Engineer: The target is the putative Se/S carrier protein-like domain-containing protein from Clostridiales bacterium.

Target sequence: MENIIAVFNNRSHTMQFASYLKRMGVRCKTINTPRELSVSCGISAIFPYANLKQAKFILDRYRFSSFVKFYLIYTNGVFKKYQPL

Starting antibody Fv, numbered sequentially along each chain: VH: DVQLQESGPSLVKPSQTLSLTCSVTGDSITNQLWSWIRKFPGNRLEYMGFVDDDGDTDYNPSLKSRISITRDTSKNQYYLDLNSVTTEDTATYYCANLSGGYWGQGTLVTVSA VL: DIVLTQSPATLSVTPGNSVSLSCRASQSVGFLFHWYQQKSHESPRLLIKYIDQSASGIPSRFSGSGSGTDFTLSINSVETEDFGMYFCQQMEDDPFTFGGGTKLEIK

Analyst: All structures and outcomes here are computed, and none is measured by experiment.

Engineer: I'll mark heavy-chain residues H: and light-chain residues L:, leaving the target's unprefixed. L:D93 only grazes R23. Would D to N at position L:93 impair recognition?

Analyst: No, predicted recognition stays about steady. Asparagine grazes R23 too, so the charge seems to matter little. The starting design remains the running best.

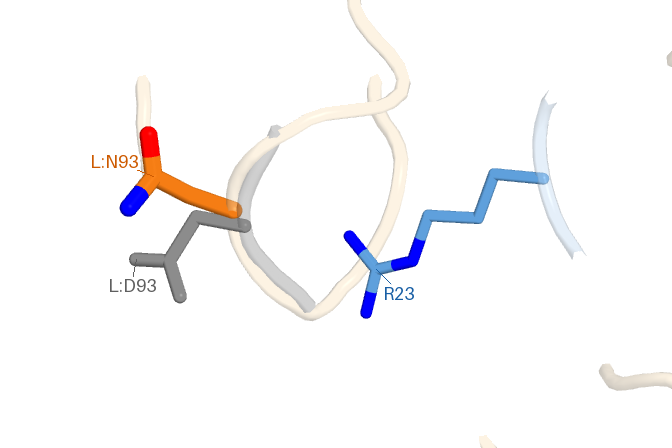
D to N at position L:93 beside R23, with the old side chain gray, the new one orange and target residues blue. Throughout, dashed lines are the polar contacts of just the one model drawn; the discussion ignores those that don't recur across predictions.

Engineer: L:F96 lies against R23. Can I order F to E at position L:96 without losing binding?

Analyst: No, predicted binding drops sharply, and the complex cannot be modelled reliably. Glutamate could in principle pair with arginine, but probably cannot replace the ring's broad surface.

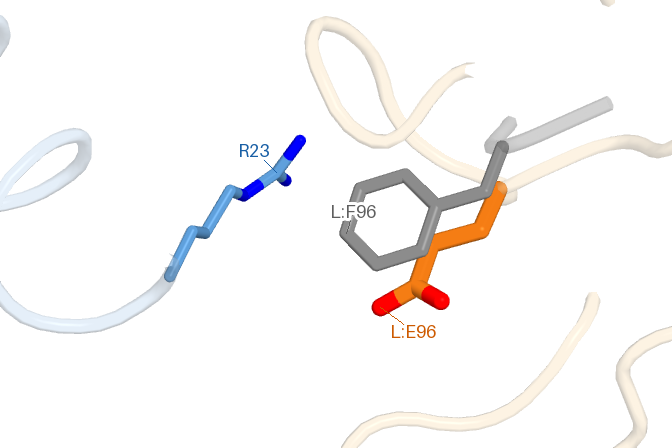
F to E at position L:96, with R23.

Engineer: H:G100 makes no stable target contact. Does G to F at position H:100 make a weaker binder?

Analyst: A stronger one, by prediction. The ring rests on G25, and H:S99 gains a hydrogen bond to the R23 backbone. Glycine leaves the target's main chain exposed, which plausibly suits a flat ring. This mutant becomes the running best.

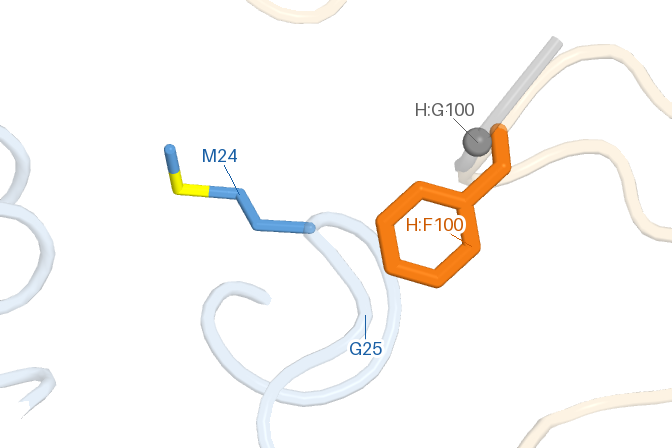
G to F at position H:100, with M24 and G25.

Engineer: L:F31 contacts M24, F57, I58, R61 and Y62, and hydrogen-bonds to Y62 through backbone. F to H at position L:31 would impair recognition. True?

Analyst: True, as modelled. Histidine keeps R61 and Y62 but loses M24, F57 and I58, and the heavy chain's contacts rearrange. A polar imidazole may suit that greasy patch poorly.

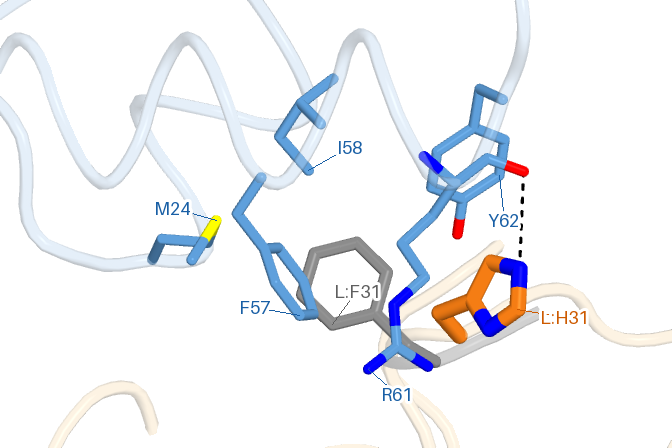
F to H at position L:31, with M24, F57, I58, R61 and Y62.

Engineer: L:L32 sits against Y20 and R23. Is L to A at position L:32 safe to order?

Analyst: No, expected binding falls steeply, and no dependable arrangement emerges. A methyl group probably leaves a gap where leucine fitted.

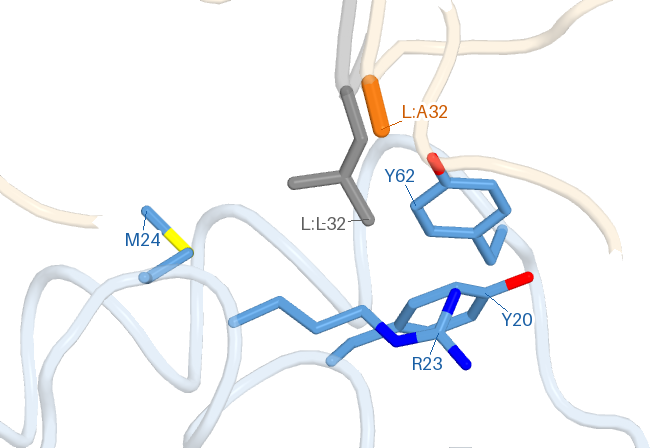
L to A at position L:32, the mutant overlaid on the earlier pose, with Y20, R23, M24 and Y62.

Engineer: H:F100 covers G25. I wonder whether F to K at position H:100 weakens the binder.

Analyst: Yes, it is predicted to be weaker. Lysine hardly reaches G25, and H:N31 loses its packing with R27, although H:S99 gains a bond to the G25 backbone. A flexible, charged chain seems a poor substitute for the ring.

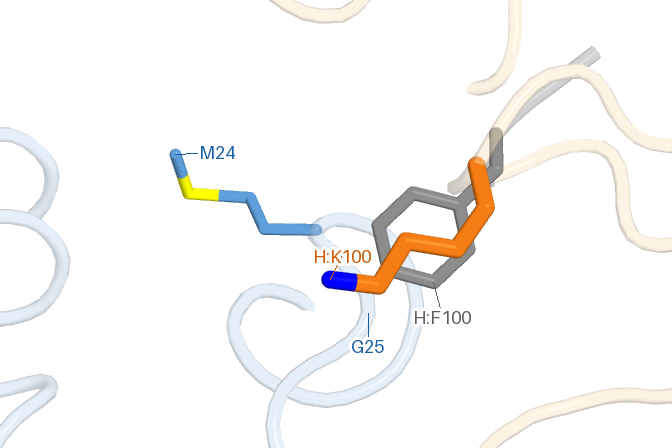
F to K at position H:100, with M24 and G25.

Engineer: L:M91 leans on R23 and hydrogen-bonds to it through backbone. M to E at position L:91 would impair recognition. True?

Analyst: True, and severely, in the prediction. The binder has no trustworthy placement. Perhaps R23 needs nonpolar cover here more than another acid, with L:D94 already pairing with it.

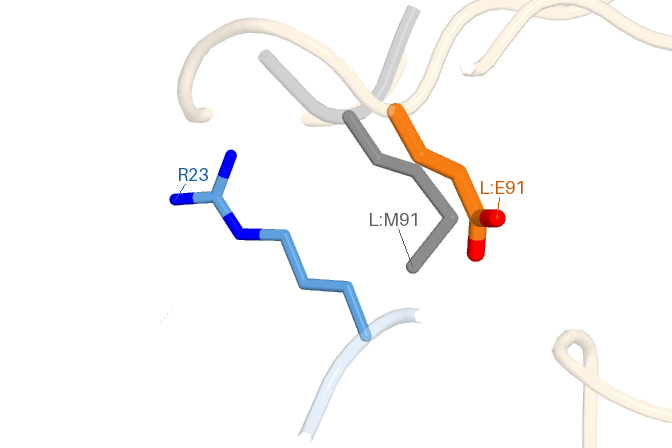
M to E at position L:91, with R23.

Engineer: H:S99 hydrogen-bonds to the R23 backbone. Can I order S to K at position H:99 without worry?

Analyst: No, computed binding drops a long way. Lysine meets M24 and G25 and the binder shifts. H:D53 gains a salt bridge to R27, but H:Q32 loses G25. The long side chain probably doesn't fit where serine did.

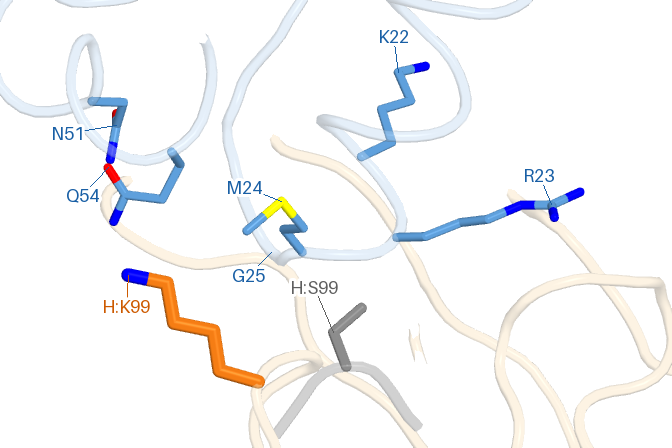
S to K at position H:99, with K22, R23, M24, G25, N51 and Q54.

Engineer: Back to L:M91, lying along R23. Does M to D at position L:91 give a weaker binder?

Analyst: Yes, weaker in the model. The backbone bond survives, but the packing goes, as does H:Q32's bond to G25. That again suggests methionine's nonpolar surface matters.

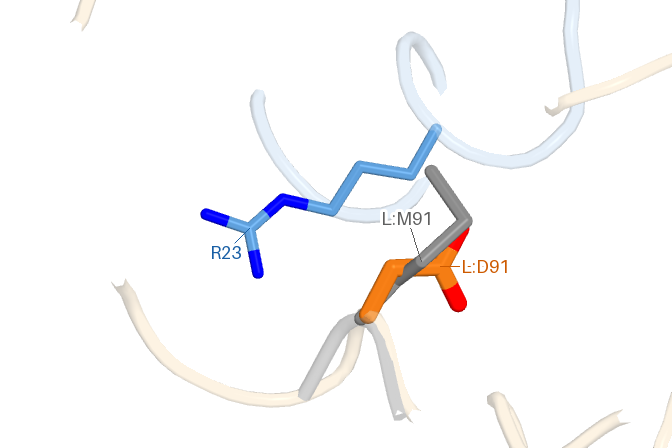
M to D at position L:91, with R23.

Engineer: L:Y50 rests against M24. Y to Q at position L:50 would impair recognition. True?

Analyst: True, predicted recognition suffers. Glutamine just brushes M24, and a new salt bridge from H:D27 to R27 doesn't compensate. Methionine often sits well against aromatic rings, which may explain the loss.

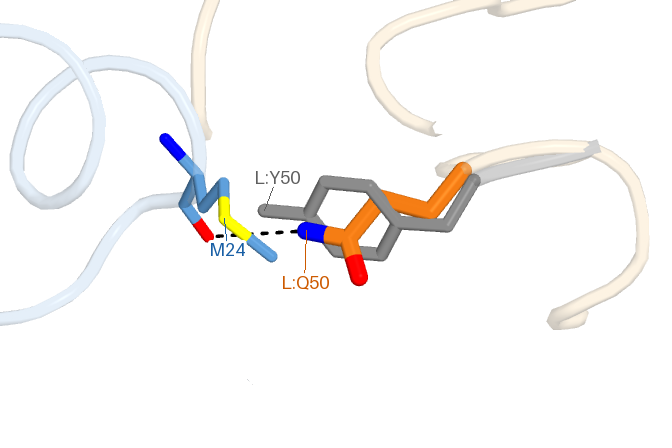
Y to Q at position L:50, the old binder overlaid on the new pose, with M24.

Engineer: H:N31 touches and hydrogen-bonds to R27, while H:F100 covers G25. Can I safely order N to R at position H:31 together with F to M at position H:100?

Analyst: No, binding is expected to drop. Both new residues only skim those partners, and H:Q32 loses its bond to G25. Repulsion from R27 and loss of the ring are both plausible, but the replacements can't be judged separately.

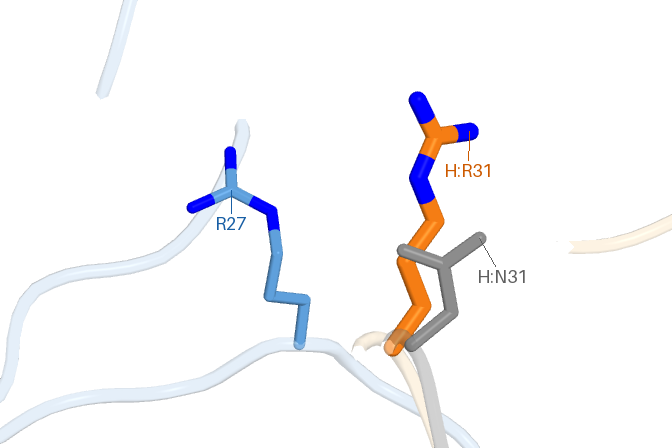
N to R at position H:31, with R27.

Engineer: L:L32 adjoins Y20 and R23. Might L to W at position L:32 weaken the binder?

Analyst: Yes, the prediction is weaker. Tryptophan adds M24, I58 and a hydrogen bond to Y62, but L:F31 loses its backbone bond to Y62, H:L33 loses R23 and H:N31 its packing with R27. Given alanine's result, this site seems to favor a medium size.

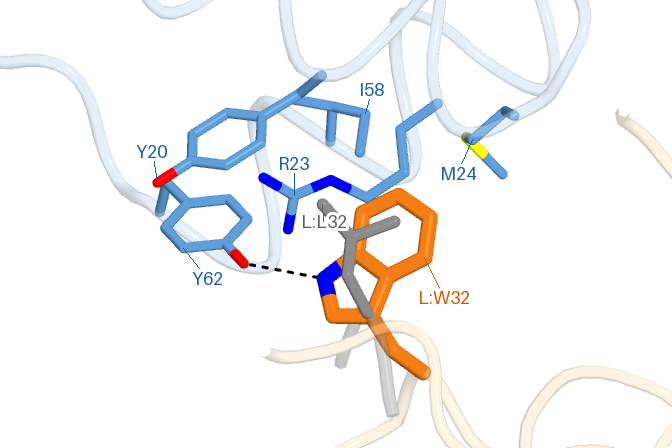
L to W at position L:32, with Y20, R23, M24, I58 and Y62.

Engineer: L:F31 spans M24, F57, I58, R61 and Y62. F to Y at position L:31 would impair recognition. True?

Analyst: Not true; modelled recognition improves, making this the running best. Tyrosine keeps F57, R61, Y62 and the backbone bond, but loses M24 and I58. The contacts don't explain the gain.

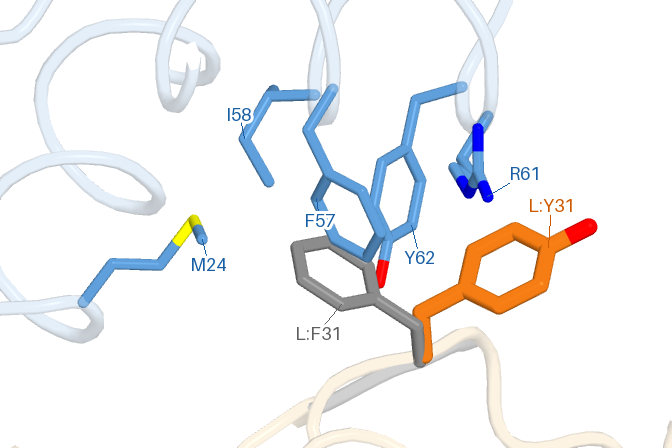
F to Y at position L:31, with M24, F57, I58, R61 and Y62.

Engineer: H:S99 still bonds to the R23 backbone. Can I order S to R at position H:99 and keep binding?

Analyst: No, predicted binding is much poorer. Arginine lies on G25 and the binder moves, forming new salt bridges to R27 and K29 while H:Q32 loses G25 and H:L33 loses R23. As with lysine, bulk or positive charge probably disturbs the fit.

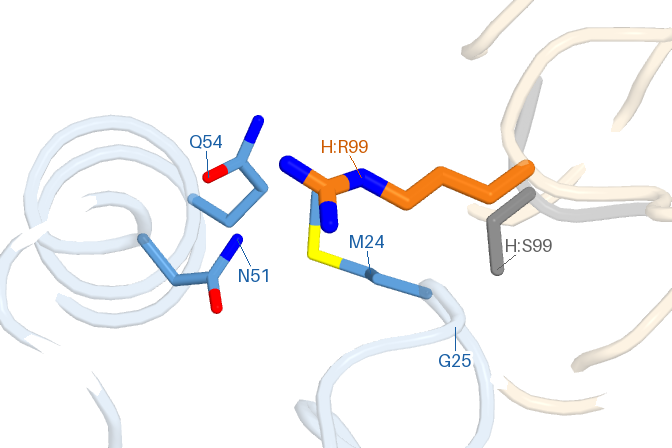
S to R at position H:99, the old binder overlaid on the new pose, with M24, G25, N51 and Q54.

Engineer: L:G30 scarcely meets Y62. Does G to V at position L:30 make the binder weaker?

Analyst: Stronger, in fact, as computed. Valine nestles against R61 and Y62, probably filling unused space. L:Y31 regains M24, though L:E92 loses its hydrogen bond to Y20. This is now the running best.

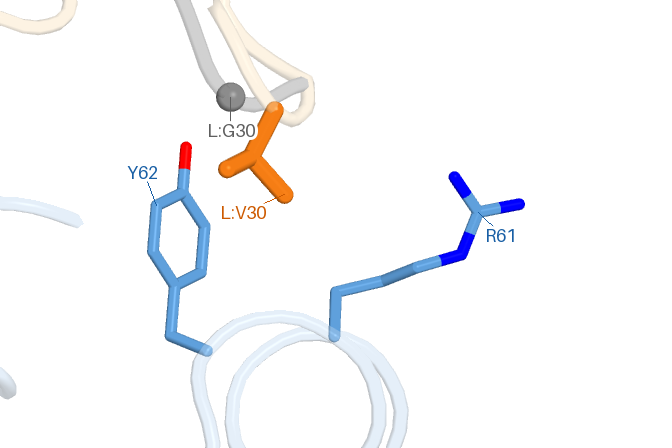
G to V at position L:30, with R61 and Y62.

Engineer: L:M91 keeps its packing and backbone bond with R23. In this background, M to E at position L:91 would impair recognition. True?

Analyst: True, the predicted loss is again large. This time the backbone bond is visible, but the packing is gone, which fits a need for nonpolar contact.

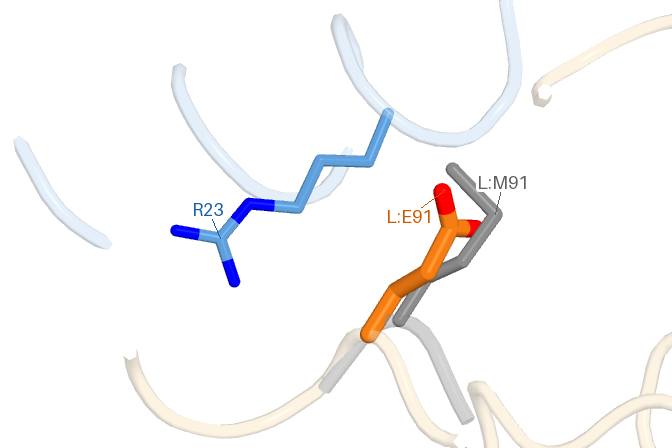
M to E at position L:91, with R23.

Engineer: H:N31 touches and hydrogen-bonds to R27, and L:Y31 now contacts M24, F57, I58 and Y62. Can I order N to W at position H:31 with Y to A at position L:31 without losing binding?

Analyst: Yes, predicted binding improves, and both enter the running best. Tryptophan lies against R27, possibly a cation–π pairing. Alanine contacts F57, R61 and Y62, with a backbone bond to Y62. L:Y50 reaches F57, while H:Q32 loses G25 and H:L33 loses K22. Neither replacement can be credited alone, but a ring at L:31 appears dispensable in this combination.

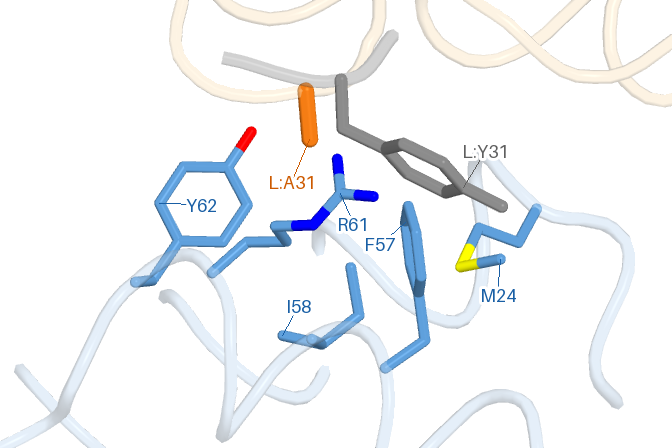
Y to A at position L:31, with M24, F57, I58, R61 and Y62.

Engineer: Which design is best overall?

Analyst: That last mutant, carrying H:W31, H:F100, L:V30 and L:A31. It is predicted to bind far better than the start, with a confidently modelled interface.

Final sequence: VH: DVQLQESGPSLVKPSQTLSLTCSVTGDSITWQLWSWIRKFPGNRLEYMGFVDDDGDTDYNPSLKSRISITRDTSKNQYYLDLNSVTTEDTATYYCANLSFGYWGQGTLVTVSA VL: DIVLTQSPATLSVTPGNSVSLSCRASQSVVALFHWYQQKSHESPRLLIKYIDQSASGIPSRFSGSGSGTDFTLSINSVETEDFGMYFCQQMEDDPFTFGGGTKLEIK

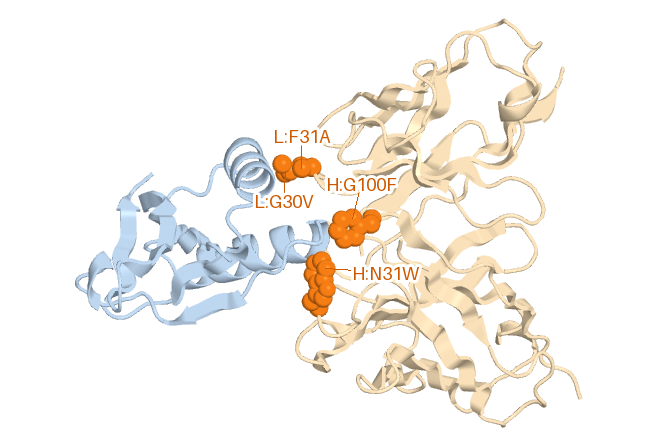
The final complex, with the target pale blue, the binder pale orange and side chains differing from the start as orange spheres.

Engineer: What does this target want from a binder?

Analyst: The predictions favor a closely fitted, largely nonpolar surround for R23: methionine at L:91, phenylalanine at L:96 and a medium-sized leucine at L:32, with L:D94 supplying the salt bridge. They favor small serine at H:99 against the R23 backbone, rings at H:100 over G25 and L:50 beside M24, and valine at L:30 against R61 and Y62. Tyrosine works at L:31, as does alanine when paired with H:W31 on R27. H:D53 and H:D54 pair with K22 and K29, though neither was varied.

The predictions argue against acids at L:91 or L:96, long basic residues at H:99, lysine at H:100, histidine at L:31, glutamine at L:50, and much smaller or larger residues at L:32. Extra contacts or salt bridges are not enough when the surrounding fit suffers.